Q: The target is a GDSL-type esterase/lipase family protein from Ruminococcus gnavus.

Target sequence: MYNRGVGGFTTDDMLENMDVQVFDTEPSKIFINIGTNDISNPSISFEEALTHTITNYEKILVQTKEKLPETQVYMMAYYPVKEDAPLPKGEWGRTMFKNRNNTNIPIANEEVKKLADKFGYTYIDVNNGLTDVNGNLKEEYTIEGVHMYANAYRCVLENLKQYL

Starting minibinder: QKKDKFLLLMENPFELSDDFEEFFSEFDFSDPGVKVKATTYNGKFLFMILTDNKEAFIEAFELFLELLEILEEQR

Co-folded model of the target and the binder:
Amino acid sequence: MYNRGVGGFTTDDMLENMDVQVFDTEPSKIFINIGTNDISNPSISFEEALTHTITNYEKILVQTKEKLPETQVYMMAYYPVKEDAPLPKGEWGRTMFKNRNNTNIPIANEEVKKLADKFGYTYIDVNNGLTDVNGNLKEEYTIEGVHMYANAYRCVLENLKQYL
Amino acid sequence: QKKDKFLLLMENPFELSDDFEEFFSEFDFSDPGVKVKATTYNGKFLFMILTDNKEAFIEAFELFLELLEILEEQR
């Protein structure tokens, strides 16, 4: 498993770094967005990617509950995408939406919500205001359908403020 | 817990180009009362905000927005 979606930080990477990234800081509140890169892996099916992601996410939450039993955890919904955006150059155009699309993302978000409920943590839908009437990430919020501009992240901040 | 301490962890808040990863690896947001880092692990990007109050959290997030705007203009 040496070449599995090497573009970004994954739940595997988080598990290898829990002390440094989470426990050593002794936070009272954690806001976390993790697993999009795992889900996005074009080399495997969405179902395989989701199973892997949720399995690792659960391990992260088990360790967090054990090490930081009083800490409140806020698990952020995965962001929507704009699937009909102009294709990026090169080979990543069509494959970027293979698993990371607006059919699959809500399925993954439901699993994250179930995990939050299971551990007594909070699921945050940070996506209010990010989508157009068709459920796509707003065109003005993204360059190529997945990466968001600062204005999109301002919307995320506004949705986070009530939990601060 | 007697004090708030806020930790934000976000994957891939930026474009996945080598230029943005390199830019963030050299950038240090740390100022009094706020710790903001963009770190790499095996070439993989993780964004972190760590603050001890909500006003500092919002300020740190807004600094992140300003940085994104700068990077957007350089693209």
């Amino acid at each position: 498993m040496y070449n599995r979606g090497v573009g970004g930080f994954t739940t595997d990477d988080m598990l290898e770094n829990m002390d440094v990234q989470v426990f050593d800081t002794e936070p009272s509140k954690i806001f976390i967005n993790i697993g999009t890169n795992d889900i996005s892996n074009p080399s495997i099916s969405f179902e395989e990617a989701l199973t892997h992601t949720i399995t690792n996410y659960e391990k992260i939450l088990v360790q967090t509950k054990e090490k930081l039993p009083e800490t409140q955890v806020y698990m952020m919904a995965y962001y929507p995408v704009k699937e009909d955006a102009p294709l990026p150059k090169g080979e990543w155009g069509r494959t970027m939406f293979k698993n990371r699309n607006n059919t699959n993302i809500p399925i993954a978000n439901e699993e994250v919500k179930k995990l939050a409920d299971k551990f007594g943590y909070t699921y945050i839908d940070v996506n209010n205001g990010l989508t157009d009437v068709n459920g796509n990430l707003k065109e003005e919020y993204t360059i190529e359908g997945v990466h968001m501009y600062a204005n999109a992240y301002r919307c995320v901040l506004e949705n986070l403020k009530q939990y601060l | 817990q007697k004090k708030d301490k806020f930790l934000l962890l976000m994957e891939n808040p930026f474009e996945l180009s080598d230029d943005f990863e390199e830019f963030f690896s050299e950038f240090d947001f740390s100022d009094p009362g706020v710790k903001v880092k963009a770190t790499t692990y095996n070439g993989k990007f993780l964004f972190m905000i760590l603050t001890d109050n909500k006003e500092a959290f919002i300020e740190a997030f807004e600094l992140f927005l300003e940085l994104l705007e700068i990077l957007e203009e350089q693209r």

A: All structures and changes in binding here are predicted, not measured.

Q: The first step is L65Q, in the binder's second helix, where leucine rests against target A150, Y153 and R154. How does predicted affinity change?

A: It rises, and this design becomes the parent. Glutamine gives up target A150, stays against Y153 and R154, and hydrogen-bonds to the backbone of Y153. A side chain with a polar tip may suit this partly polar patch.

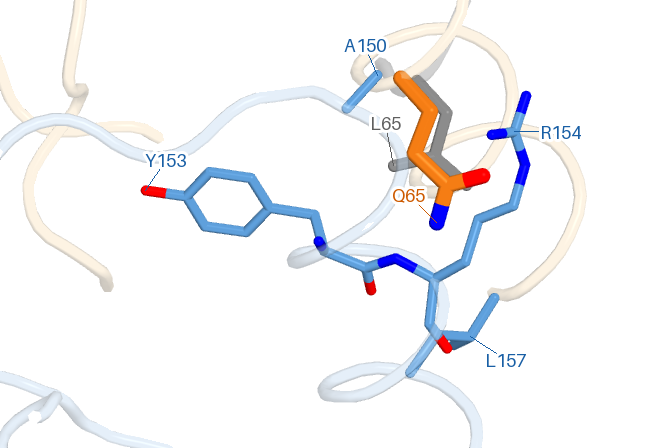
L65Q beside target A150, Y153, R154 and L157, with the old side chain gray, the new one orange and target residues blue. Here and below, any dashes link polar atoms that lie close in one sampled model; the text goes by what most predictions agree on, which may be fewer bonds.

Q: Binder K37, in the second strand, has no lasting contact with the target. Does K37F favor or disfavor binding?

A: It is predicted to disfavor binding. Phenylalanine finds no partner either, while binder D4 loses its hold on target S28 and K29. The local contacts don't explain the drop.

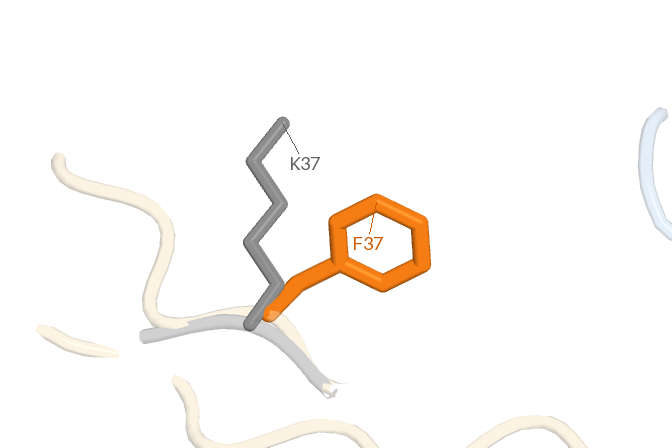
K37F, with no target residue near enough to be drawn.

Q: Binder T39, on the same strand, also lacks a steady partner. Does T39D give better affinity than the parent has?

A: No, predicted affinity is about equal, so the parent stays. Aspartate makes no regular contact either, apparently leaving its charge with nothing to do.

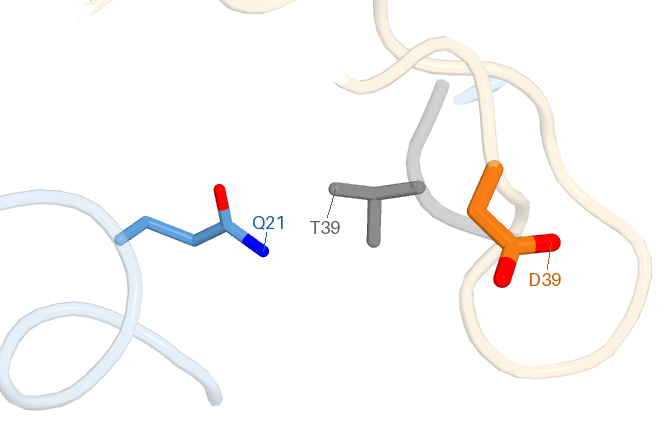
T39D near target Q21.

Q: Binder F14 sits in a loop, against target Y2. Does F14I reduce affinity?

A: No, the prediction leaves it as is. Isoleucine loses touch with target Y2, which suggests that this aromatic contact contributes little.

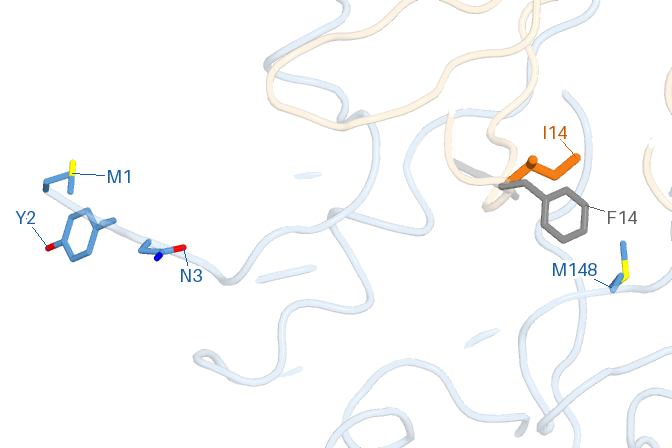
F14I near target M1, Y2, N3 and M148.

Q: Binder L50, in the third strand, leans on target T25. Is L50A harmful or helpful?

A: Neither; it is modelled as roughly neutral. The shorter alanine only grazes target T25, so bulk seems dispensable here.

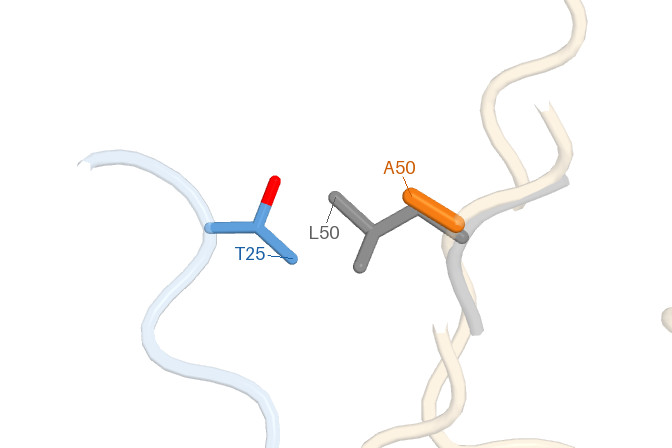
L50A beside target T25.

Q: The next step pairs Q1V, at the binder's free N-terminus, with F14I, again replacing the ring that meets target Y2. Could they weaken the interaction?

A: Yes, the pair is predicted to weaken it. Valine has no steady partner, isoleucine just brushes target H147, and binder D4 lets go of target S28 and K29. Since F14I alone is neutral, suspicion falls on Q1V or the combination, perhaps through unsettling the nearby D4.

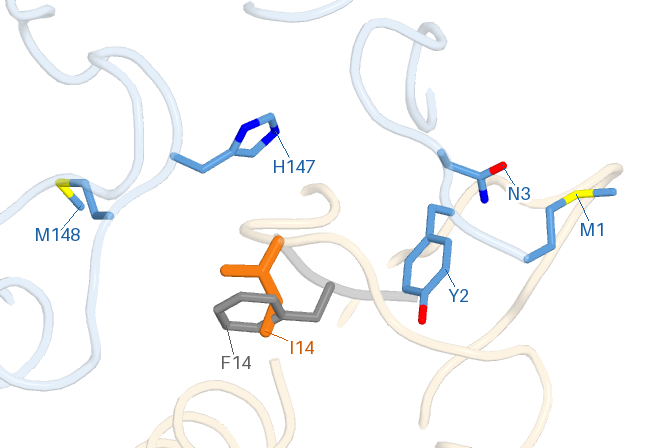
F14I near target M1, Y2, N3, H147 and M148.

Q: Binder E72, in the second helix, lies against target Y149 and hydrogen-bonds to the backbone of A150. Binder R75 touches target I143 and hydrogen-bonds to Y2. What do E72D and R75Q together do to predicted affinity?

A: It holds steady. Aspartate keeps target Y149 and trades the A150 bond for one to Y2, while glutamine rests on Y2 without reaching I143. This end of the binder seems able to rearrange its polar contacts at little cost.

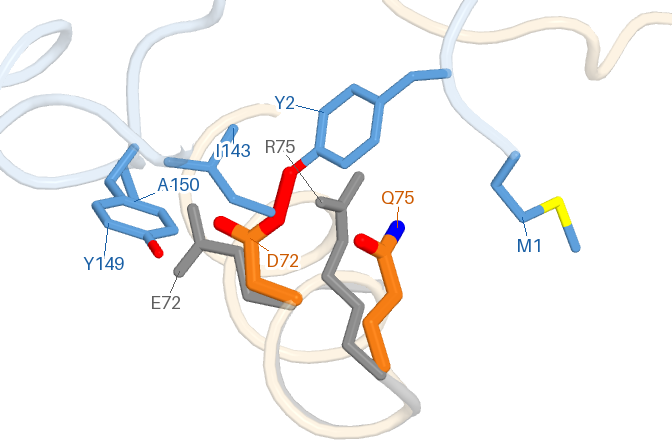
E72D and R75Q with target Y2, I143, Y149 and A150.

Q: Now T39D, at the unengaged strand position, comes with E72D, shortening the glutamate that meets target Y149 and A150. Does this favor or disfavor binding?

A: Neither, by prediction. Binder D39 remains unpartnered, and D72 keeps only target Y149. The bond to target A150 goes, as does a salt bridge from binder E69 to target R154, so neither looks essential.

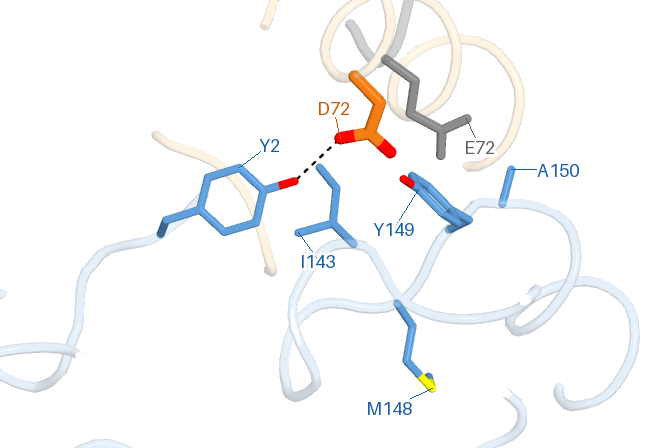
E72D with target Y2, I143, Y149 and A150.

Q: Binder L7, in the first strand, nestles against target P27 and I30 and pairs its backbone with target K29 and F31. Binder K54, in the second helix, touches target L164. Do L7R and K54D improve on the parent's affinity?

A: No, predicted affinity is far poorer. Aspartate still meets target L164, but arginine loses both the packing and the strand pairing, barely reaching target K29 and F31. A charge in this hydrophobic site is a plausible cause, though the two swaps are not separated.

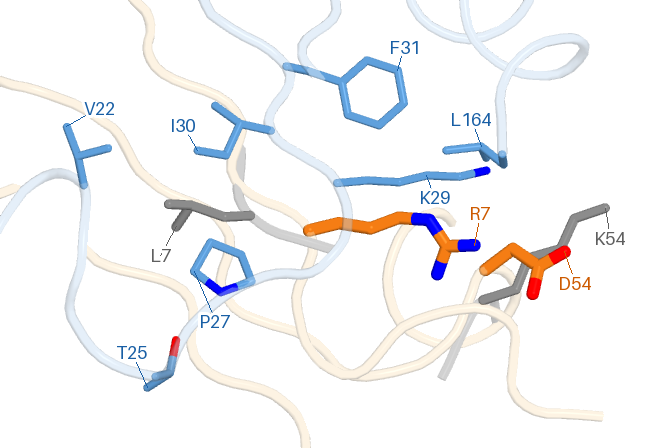
L7R and K54D with target V22, P27, K29, I30, F31 and L164.

Q: Binder F45, in the third strand, only skims target F9. Does F45L reduce affinity?

A: No, computed affinity is essentially unchanged. Leucine forms a backbone hydrogen bond with target G7, but that brings no clear benefit, and the ring appears unnecessary.

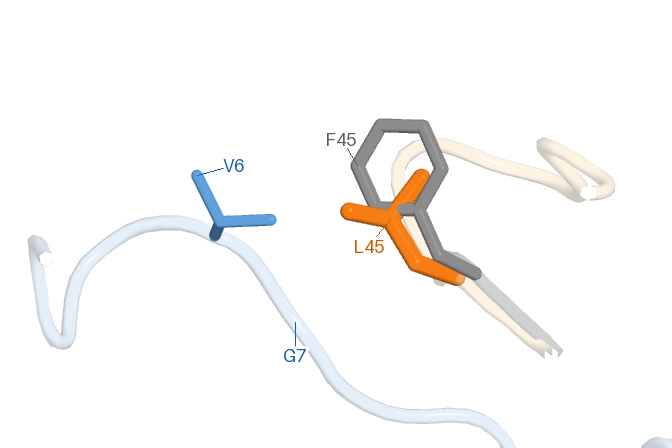
F45L beside target V6 and G7.

Q: L7F replaces the leucine against target P27 and I30, and P13A replaces a loop proline against target Y153. Is the pair harmful or helpful?

A: Very harmful, in the prediction. Phenylalanine keeps the packing and strand pairing and also reaches target Q21 and V22. Alanine leaves target Y153 and makes a backbone hydrogen bond to H147. The ring may crowd its site, or the loop may miss proline's rigidity; the contacts don't settle which.

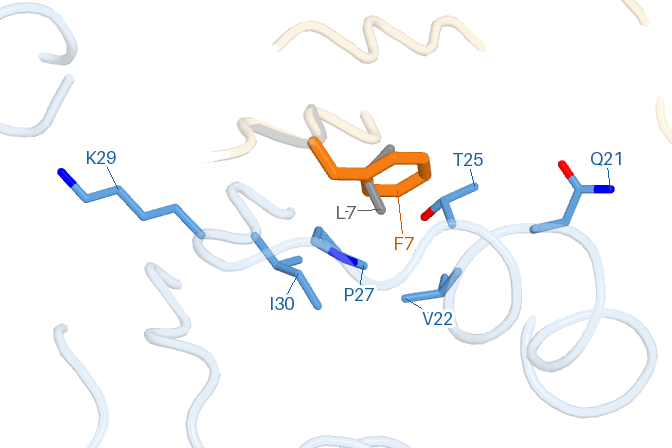
L7F among target Q21, V22, T25, P27, K29 and I30.

Q: Binder L9 touches target M14 and pairs with the backbone of F31 and N33. Binder K44, in the third strand, lies along target G7, G8 and F9 and forms a salt bridge with D13. Could L9I with K44R weaken the interaction?

A: Yes, they are expected to weaken it. Isoleucine keeps leucine's contacts and adds target I32. Arginine keeps the salt bridge but loses target G7 and comes close to target R4. Repulsion between the arginines could contribute, although isoleucine's branching might also fit less well.

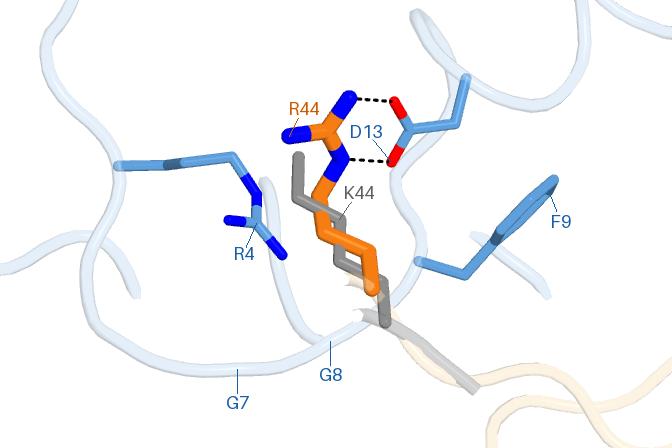
K44R with target R4, G7, G8, F9 and D13.

Q: Binder K5 rests on target P27, hydrogen-bonds to the backbone of T25 and pairs with S28 and K29. Binder L46, in the third strand, meets target F9. How does predicted affinity respond to K5M with L46W?

A: It falls. Tryptophan keeps target F9 and adds Q21, but methionine makes only glancing contacts, and the hydrogen bonds at that position vanish. Binder D4 also loses target K29. The start of the strand probably frays, though tryptophan's bulk may share the blame.

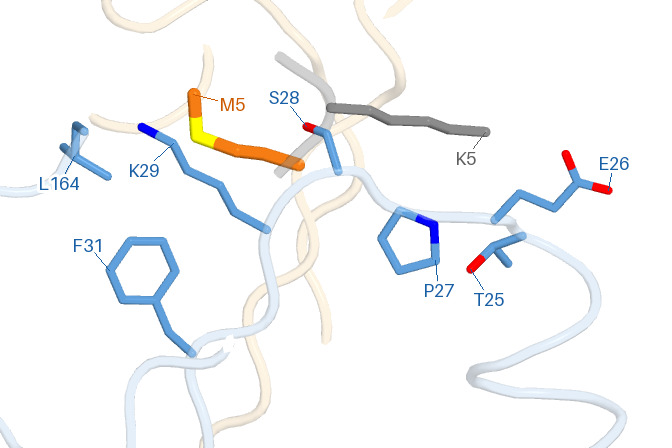
K5M with target T25, P27, S28, K29 and F31.

Q: Binder Y41, in the second strand, sits against target N17. Does Y41L favor or disfavor binding?

A: It is predicted to do neither. Leucine comes only lightly against target N17 and Q21, so the tyrosine seems to add little to this parent.

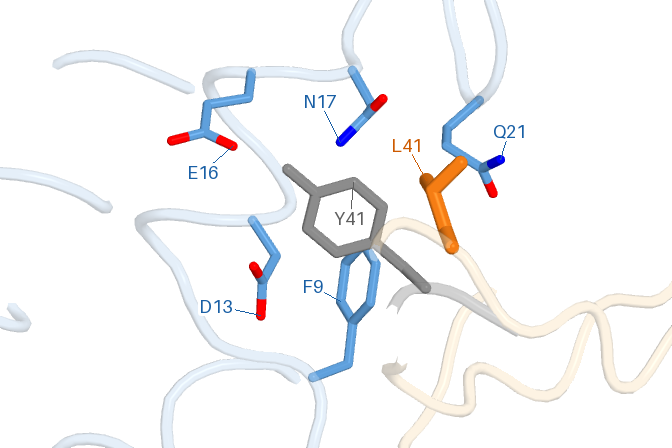
Y41L near target F9, D13, E16, N17 and Q21.

Q: Binder E69, in the second helix, touches target A150 and forms the salt bridge with R154. Does E69L give better affinity than the parent has?

A: No, about equal in the prediction, and the parent stays. Leucine keeps target A150 and gives up the bridge. That charge pair may be worth little because water competes for it.

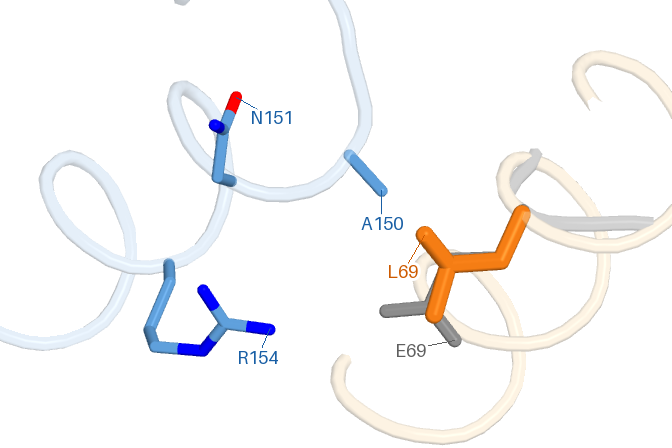
E69L beside target A150, N151 and R154.

Q: Binder D4, just before the first strand, hydrogen-bonds to target S28 and forms a salt bridge with K29. Binder E62, in the second helix, hardly reaches target L157. Do D4V and E62R reduce affinity?

A: Yes, they are predicted to reduce it. Valine touches target S28 and K29 but makes neither polar bond. Arginine still only grazes target L157, while binder Q65 and E69 both lose R154. Either the missing acid near target K29 or the added positive charge near R154 could be responsible.

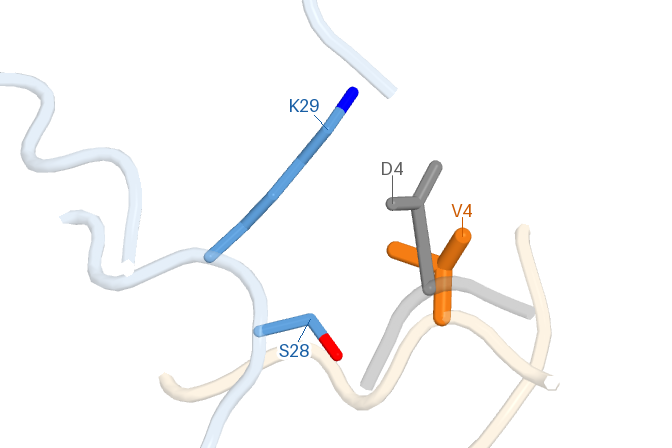
D4V beside target S28 and K29.

Q: T39I replaces the unpartnered threonine, and E69L again replaces the glutamate that meets target A150 and R154. Is this step harmful or helpful?

A: Helpful, by prediction, and both swaps are kept. Isoleucine settles against target F9 and Q21, while leucine stays on A150. Since E69L alone is neutral, the new hydrophobic contact at binder position 39 is the likelier source, though T39I is never tried alone. Isoleucine also suits strands and reaches a surface that threonine and aspartate leave unused. Binder Q65 loses its hydrogen bond to target Y153, so that bond seems unnecessary here.

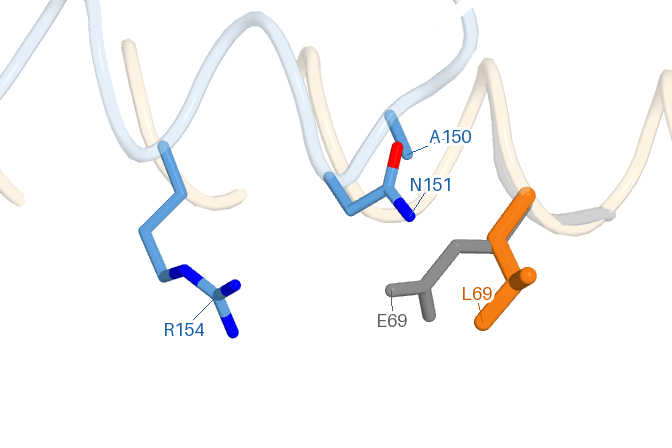
E69L with target A150, N151 and R154.

Q: Which design comes out best?

A: The one carrying L65Q, T39I and E69L. It is predicted to bind better than the starting design, with a confidently modelled interface.

Final sequence: QKKDKFLLLMENPFELSDDFEEFFSEFDFSDPGVKVKAITYNGKFLFMILTDNKEAFIEAFELFQELLLILEEQR

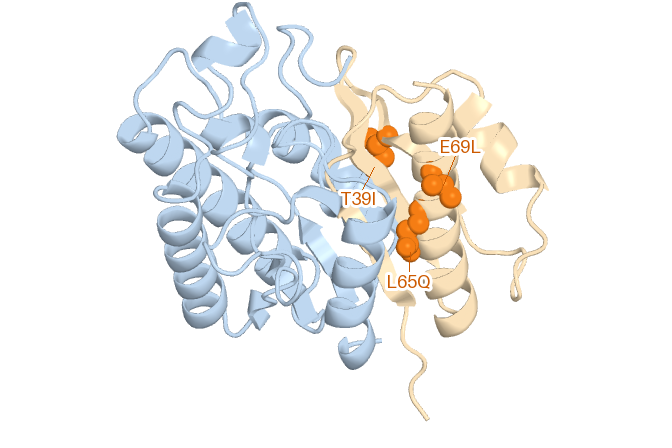
The whole final complex, with the target pale blue, the binder pale orange and side chains that differ from the start as orange spheres.

Q: What does this target want from a binder?

A: The predictions favor a first strand that pairs with the target from S28 to N33, with binder K5, leucines at 7 and 9, and an acid at 4 facing target K29. Binder E11 continues the hydrogen bonding along target G35 to N37. Around target F9, they favor hydrophobic side chains such as binder I39 and L46, with K44 reaching target D13.

The second helix covers target A150, Y153, L157 and L164, largely through nonpolar binder residues such as F57, I58, F61, F64 and L68, which are never varied. At binder position 65, glutamine is preferred to leucine. Binder positions 14, 41, 45, 50, 69, 72 and 75 tolerate the swaps tried.

The predictions argue most against disturbing the first strand and its flanks. Both designs with a charged or aromatic residue at binder position 7 fare far worse, although each carries a second swap. More tentatively, they discourage phenylalanine at binder position 37 and arginines near target R4 or R154.